Designing a nanobody against the copper chaperone CopZ

The surface that this nanobody covers on CopZ, a copper chaperone from Sporomusa, is made of a strand, part of a helix and the neighbouring loops. It presents both hydrophobic side chains and backbone groups available for hydrogen bonding.

Target sequence: MGPRYMIDNSKINFTLTVEGMTCEHCKNTVESKIIALYGVDSAVADLATKTLKVDFDPNCITLRDIMAAISEEGYSADL

Starting nanobody: QVQLVETGGGLVQAGGSLRLSCATSGFTDGIYLMGWYRQAPGKERELVASIINYGRTKYADSVKGRFTISRDNAKNTISLEMNSLKPDDTAVYYCNIGDLFNGELSNWGQGTQVTVSS

A model of the two together, with the target as the first chain:
Amino acid sequence: MGPRYMIDNSKINFTLTVEGMTCEHCKNTVESKIIALYGVDSAVADLATKTLKVDFDPNCITLRDIMAAISEEGYSADL
Amino acid sequence: QVQLVETGGGLVQAGGSLRLSCATSGFTDGIYLMGWYRQAPGKERELVASIINYGRTKYADSVKGRFTISRDNAKNTISLEMNSLKPDDTAVYYCNIGDLFNGELSNWGQGTQVTVSS
């Protein structure tokens, strides 16, 4: 537990490209998986743009972890 | 472990300007949150300005319109241009960088002192 960002503000908002989300069930699956991760405050997918917007705490979780979780559900995430 | 060196601090009169620089090394590819932070005596370290992926920037309300963060990828530097300085800007300024993909965070250095006299 070394020094981290001394972030006195909100989580980081980052947008990923997620391929394979073709319906509301797909969107809900991805959103539900990612919001359940420790350190994630919100996860909102958009089918039209093929994106996932995530608010997360970089002291708790990495983009690698988030992308791996998307892959576990069978979707392909890109930065 | 990433090493960061802050330079450019000094003593300046209110209304003056300074440009801080942060030399970055050990980074190649990735998604980075890069920022300038400051700490005045008796206060917690606070975010002043940050820049992330694709040039998105964020500023503390107290410095908006006066400070500008920028990155020069060719020189591997992060700069903070500070204009219209006020005595309340007096603090030690630190740069920091974190790899959002791998979770590798830099340690805090000694910083650079900025003192604004009235």
């Amino acid at each position: 537990m070394g020094p981290r960002y001394m972030i006195d503000n909100s989580k980081i908002n980052f947008t990923l490209t997620v391929e394979g989300m073709t319906c509301e069930h797909c969107k809900n699956t991805v959103e539900s998986k990612i919001i359940a991760l420790y350190g994630v405050d919100s996860a909102v997918a958009d089918l039209a743009t093929k994106t996932l917007k995530v608010d997360f705490d970089p002291n708790c979780i990495t983009l690698r972890d988030i992308m791996a979780a998307i892959s576990e559900e069978g979707y392909s995430a890109d930065l | 472990q990433v090493q960061l060196v802050e330079t450019g601090g000094g003593l300046v009169q209110a209304g003056g300007s300074l440009r801080l620089s942060c030399a970055t090394s050990g980074f190649t590819d990735g998604i980075y949150l890069m920022g300038w932070y400051r700490q005045a005596p008796g206060k917690e370290r606070e975010l002043v300005a940050s820049i992330i992926n694709y040039g998105r920037t964020k500023y503390a309300d107290s410095v908006k319109g006066r400070f500008t963060i920028s990155r020069d990828n060719a020189k591997n530097t992060i700069s903070l241009e500070m204009n219209s300085l006020k005595p309340d800007d007096t603090a030690v300024y630190y740069c920091n960088i974190g790899d959002l993909f791998n979770g590798e965070l830099s340690n805090w250095g000694q910083g650079t002192q900025v003192t604004v006299s009235s």

All structures and binding effects here, however plausible, are predictions and have not been measured. Numbering runs sequentially along each chain, without an antibody scheme, and substitutions are always in the binder.

At the start, Leu100 and Phe101 in the binder's third binding loop, CDR3, form backbone hydrogen bonds with target Leu63 and Arg64. In CDR1, Ile31 rests against target Phe14, Leu63 and Leu79. Each trial modifies the best design so far, called the template, and is compared with it.

In trial 1 the binder undergoes L33I, N96G, L100I and N102Y, and its complex is predicted to form less readily. The new isoleucines keep only some of the leucines' contacts: position 33 loses target Ile12, and position 100 loses target Pro58. Gly96 gives up a faint contact with target Tyr5, and Tyr102 leans against target Arg64 where asparagine made a hydrogen bond. Any of these changes could contribute, and none is kept.

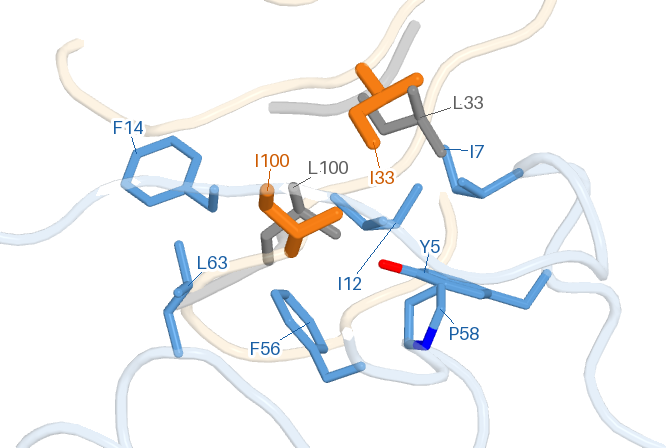
L100I and L33I near target Ile7, Ile12, Pro58 and Leu63, with old side chains gray, new ones orange and target residues blue. Throughout, dashed lines are the polar contacts of just the one model drawn; the text counts only contacts that most of the models share.

Trial 2 makes L33V and N102Y: likely a poorer binder than the template, by prediction. The shorter valine in CDR1 reaches target Ile12 but no longer Ile7, Tyr102 again forfeits the hydrogen bond to target Arg64, and the binder shifts. Leucine's length may help it span both isoleucines, although this pair cannot separate the two effects.

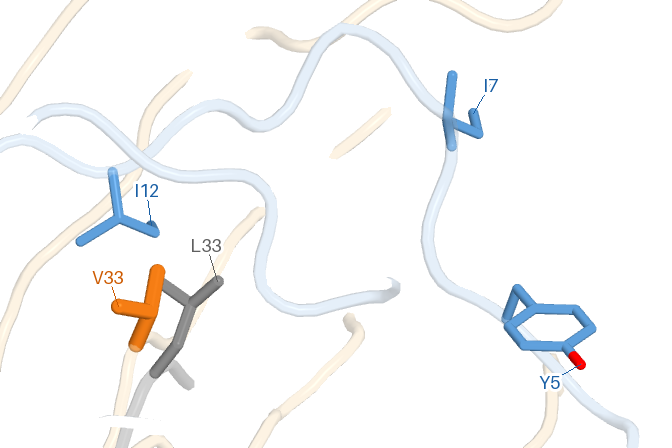
L33V beside target Tyr5, Ile7 and Ile12.

In trial 3, calculations indicate that L33V with F101N strongly disfavors complex formation. Phe101 normally lies among target Leu63, Arg64, Met67 and Leu79, a largely nonpolar patch that probably suits a small amide poorly. The variant cannot be placed reliably on the target, so its new contacts are unknown.

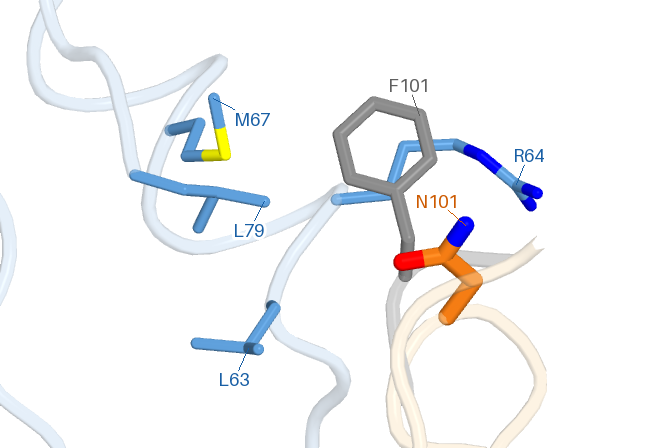
F101N with target Leu63, Arg64, Met67 and Leu79.

If the binder takes N102D and L105Y, as in trial 4, the complex is expected to form about as readily. Asp102 turns the hydrogen bond with target Arg64 into a salt bridge, while position 105 leaves target Arg4 and only grazes Pro58. A gain may cancel a loss, or neither may matter much. The template stays.

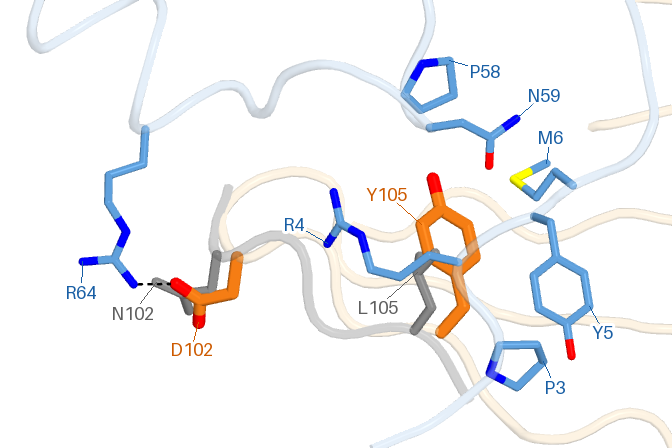
L105Y and N102D with target Arg4, Pro58 and Arg64.

Trial 5 makes N53H and L105G: modelled as on par with the template, which is retained. Neither residue at position 53 holds a lasting target contact. Gly105 loses leucine's contact with target Arg4 and merely brushes Pro3, suggesting that this leucine contributes little.

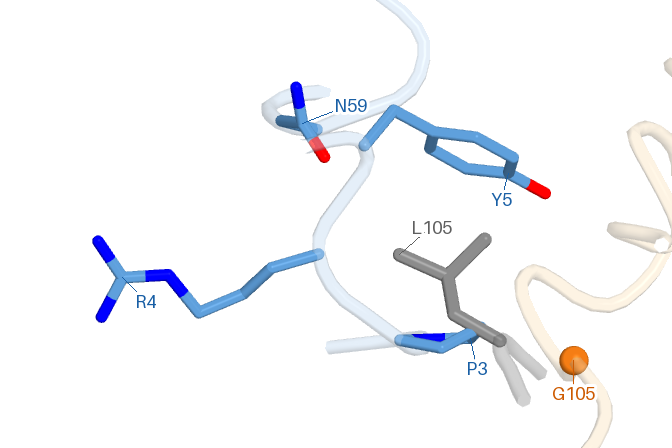
L105G near target Pro3, Arg4 and Tyr5.

For trial 6, calculations indicate that G98R favors complex formation. Glycine offered the target nothing from this CDR3 position, whereas arginine lies along target Pro58 and Asn59, hydrogen bonding to the proline's backbone and to the asparagine. The binder shifts, and its Lys58 gains a bond to the backbone of target Lys11. These gains apparently outweigh the lost links from Asn102 and Leu105 to target Arg64 and Arg4. Arg98 enters the template.

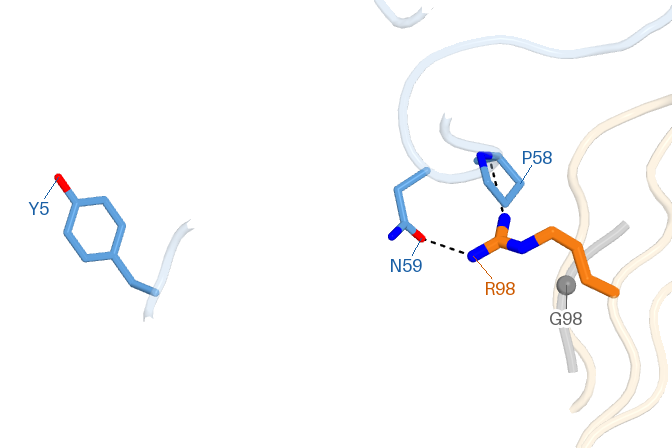
G98R beside target Tyr5, Pro58 and Asn59.

With R56Y and L100V in trial 7, the complex is predicted to form far less readily. Arg56 in CDR2 bonds to the backbone of target Asn13, but tyrosine only skims that strand. Val100 keeps the backbone bond to target Leu63 while its side chain moves from that residue to Ile12 and Pro58. Either loss could be responsible.

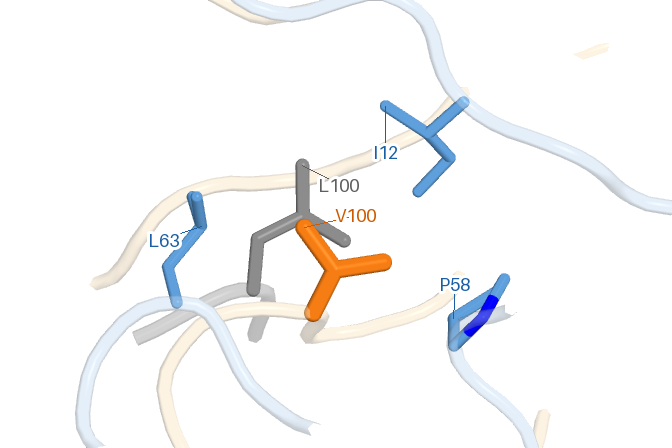
L100V among target Ile12, Pro58 and Leu63.

Trial 8 makes R98L alone: expected to bind about as well as the template. Leucine loses arginine's hydrogen bonds, but still covers target Pro58 and adds Tyr5. Binder Phe101 and Asn102 also recover contacts with target Leu79 and Arg64. Other contacts can apparently make up for the polar ones at this position, though Arg98 stays.

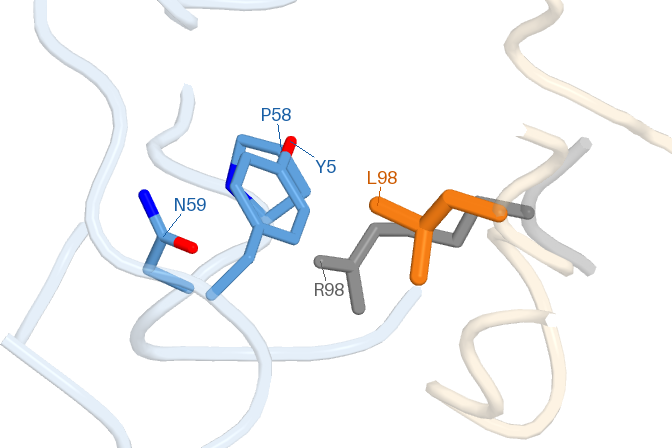
R98L with target Tyr5, Pro58 and Asn59.

In trial 9, Y54Q with K58N is computed to favor the complex. Tyr54 had no stable partner, whereas glutamine lies against target Phe14 and Thr15 and bonds to the latter's backbone. Binder Asn58 bonds to target Ser10, replacing the lysine's link to Lys11, and the binder resettles. A closer fit of CDR2 along the strand is a plausible cause, and both substitutions are carried forward.

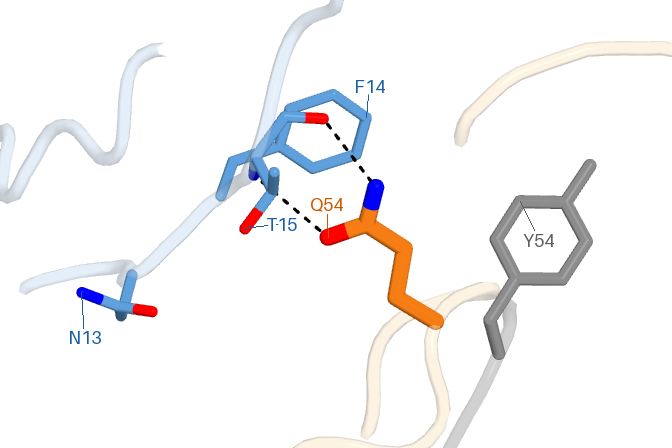
Y54Q beside target Asn13, Phe14 and Thr15, with the old binder superimposed on the new pose.

If the binder undergoes R98N and N102T, as in trial 10, the modelled complex forms less readily. Asn98 hardly reaches target Pro58 and loses both of arginine's hydrogen bonds, while position 102 remains marginal beside target Thr62 and Arg64. Unlike leucine, asparagine seems to bring no compensating nonpolar contact, making position 98 the likelier cause.

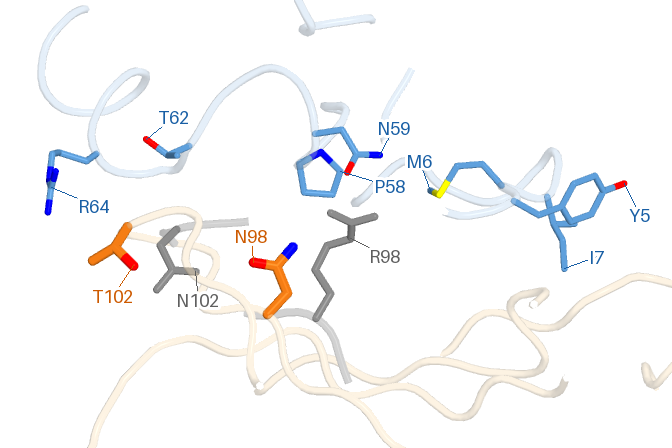
R98N and N102T near target Pro58, Asn59, Thr62 and Arg64.

Trial 11 combines G30S, I31A, I52T and F101L: predicted to be a better binder, and adopted as the template. Ser30, like glycine, has no firm contact. The other three shrink. Ala31 keeps target Phe14 and Leu79 but loses Leu63, Thr52 draws back from target Ile12 and Phe14, and Leu101 keeps its backbone bonds while releasing target Met67 and Leu79. Meanwhile Leu100 gains target Phe14, and Asn102 bonds to target Arg64 again. Smaller side chains may let their neighbours seat better, but no single substitution can be credited.

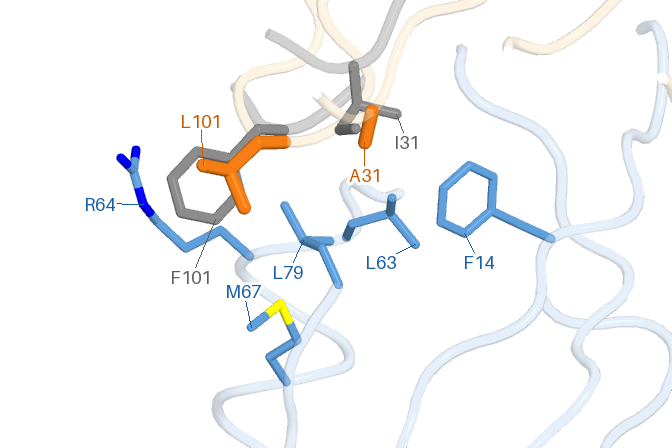
F101L and I31A among target Phe14, Leu63, Met67 and Leu79.

Calculations for trial 12 indicate that D29Y with R56S favors complex formation, so both join the template. Position 29 has no persistent contact before or after, and Ser56 gives up arginine's hydrogen bond to target Asn13. These local contacts do not explain the gain. Elsewhere, framework residues Arg45 and Trp108 now meet target Tyr5, and Leu101 reaches target Leu79, so the effect may be indirect.

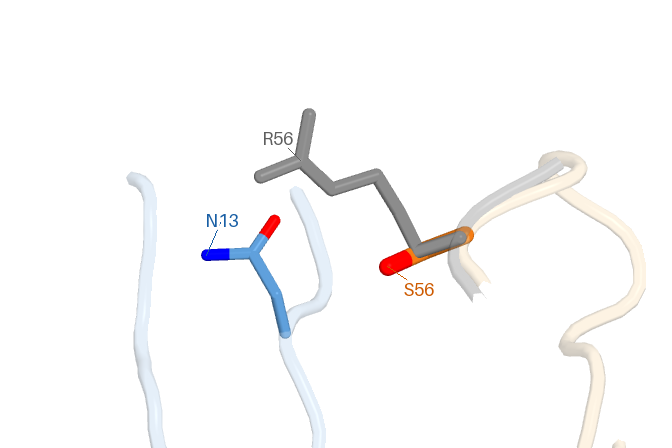
R56S beside target Asn13.

With L100N and L105F in trial 13, the complex is expected to form much less readily. Asn100 preserves the backbone bond and contact with target Leu63 but loses Ile12 and Phe14, and the framework leaves target Tyr5. Position 105 is disengaged in both designs. Putting a polar amide into a hydrophobic cluster is the probable cost.

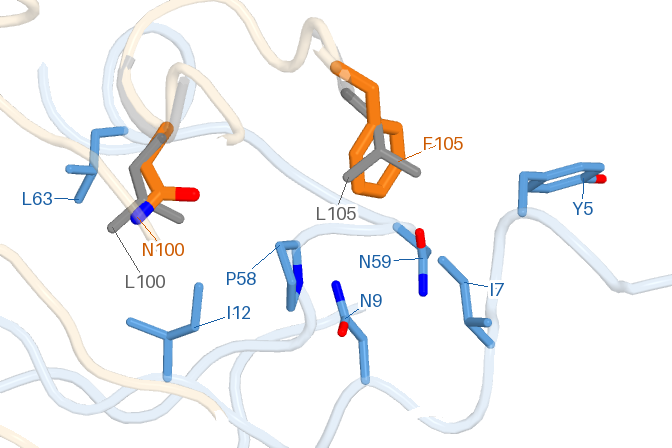
L100N and L105F with target Tyr5, Ile12, Pro58 and Leu63.

Trial 14 makes T52S, S56Q, R98M and L101I: computed to be a poorer binder than the template. Ser52 loses target Phe14, Gln56 gains contact with target Asn13, and Ile101 reproduces leucine's contacts. Met98 covers target Pro58 with neither arginine's hydrogen bonds nor Leu98's contact with target Tyr5, which the framework also releases. Several small losses may add up.

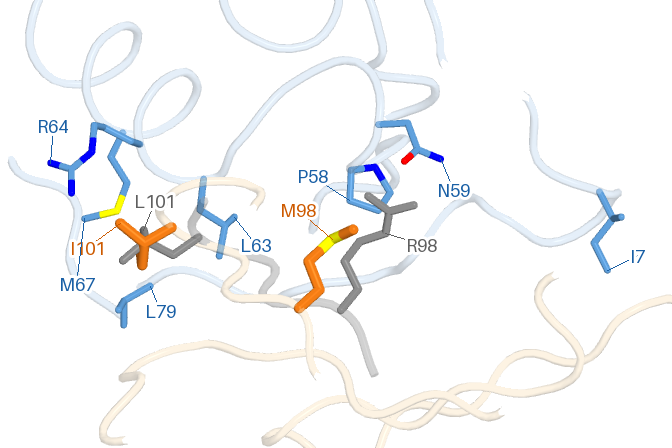
L101I and R98M near target Pro58, Asn59, Leu63 and Arg64.

In trial 15, calculations indicate that N53S with Q54Y strongly disfavors the complex. In the template, Asn53 now rests against target Phe14, a contact serine loses. Tyr54 bonds to the backbone of target Asn13 and Phe14 but abandons Thr15. The binder shifts, losing contacts with target Tyr5 and Ile12, so the new hydrogen bonds may come at the expense of overall fit.

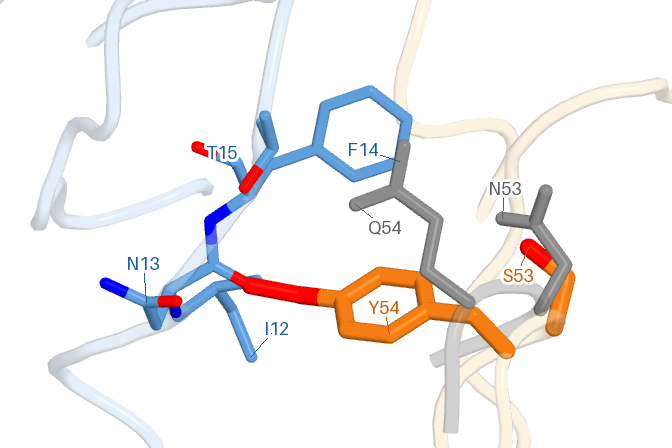
Q54Y and N53S along target Ile12, Asn13, Phe14 and Thr15.

If the binder takes T52Q, N53Y, N102T and S106V, as in trial 16, the complex is predicted to form far less readily. Gln52 trades target Phe14 for a bond to Asn13's backbone, Tyr53 keeps target Phe14, and position 106 stays disengaged. Thr102 loses the bond to target Arg64. Leu100 and Leu101 also lose target Ile12 and Leu79, respectively, suggesting a disturbed hydrophobic centre.

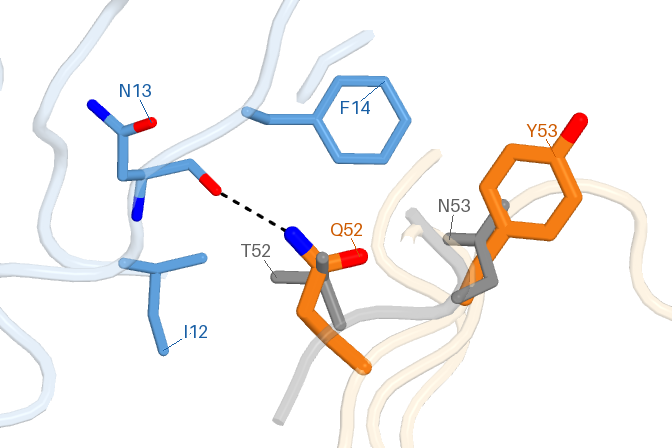
T52Q and N53Y beside target Ile12, Asn13 and Phe14.

Trial 17 combines N53S, Q54Y, R98L and N102G: expected to be a much poorer binder. Ser53 and Tyr54 again lose target Phe14 and Thr15, respectively, and the binder moves. Leu98 exchanges hydrogen bonds for contact with target Tyr5, while Gly102 drops the bond to target Arg64. Given trial 15, the CDR2 pair could account for the decline by itself.

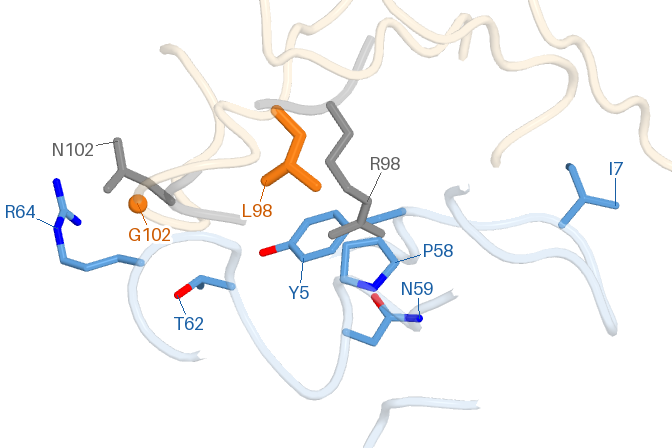
R98L and N102G with target Tyr5, Pro58, Asn59 and Arg64.

For trial 18, calculations indicate that S30F is roughly neutral toward complex formation, and the template stays. Serine and phenylalanine both make only glancing contact with target Leu79, suggesting a tolerant position at the rim. The framework contacts with target Tyr5 disappear without evident cost, so they may be dispensable.

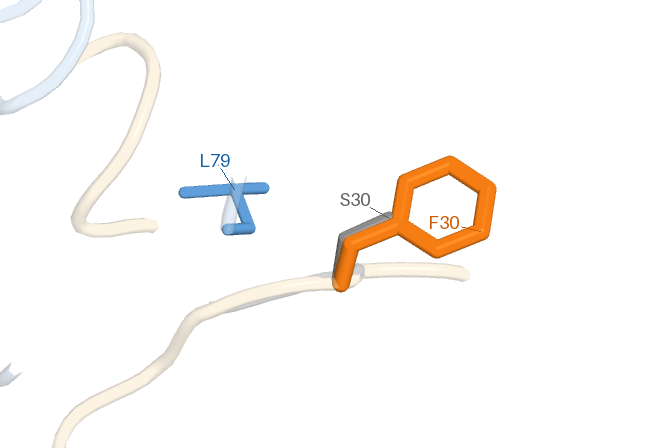
S30F beside target Leu79.

The best design overall comes from trial 12 and carries D29Y, G30S, I31A, I52T, Y54Q, R56S, K58N, G98R and F101L. It is predicted to bind far better than the starting nanobody, and its interface is modelled with confidence.

Final sequence: QVQLVETGGGLVQAGGSLRLSCATSGFTYSAYLMGWYRQAPGKERELVASITNQGSTNYADSVKGRFTISRDNAKNTISLEMNSLKPDDTAVYYCNIRDLLNGELSNWGQGTQVTVSS

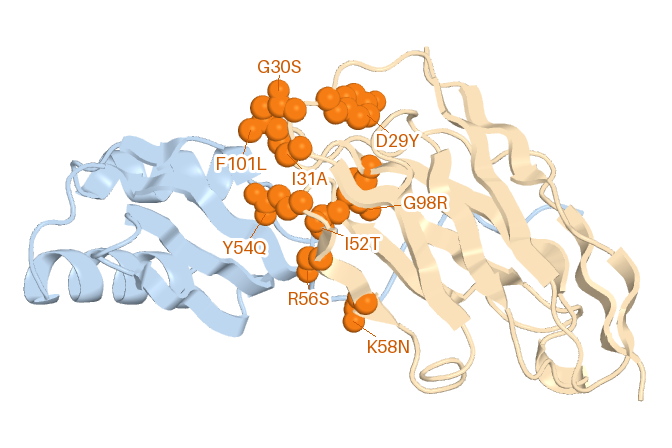
The final complex, with the target pale blue, the binder pale orange and side chains that differ from the start as orange spheres.

The predictions favor a binder whose CDR3 pairs its backbone with target Thr62, Leu63 and Arg64 and supplies hydrophobic side chains there: Leu100 against target Ile12, Phe14 and Leu63, and Leu101 reaching target Leu79. Beside them, position 98 does well with arginine or leucine over target Pro58, and position 102 accommodates asparagine or aspartate facing target Arg64. Along the strand, the favored arrangement has compact Ala31, Thr52 and Asn53 around target Phe14, Leu33 on target Ile12, and Gln54 bonded to the backbone of target Thr15.

What to avoid is inferred from combined substitutions, and is therefore less certain. The predictions argue against asparagine at binder positions 98, 100 or 101, beta-branched replacements for Leu33 or Leu100, and the pairing of serine at 53 with tyrosine at 54.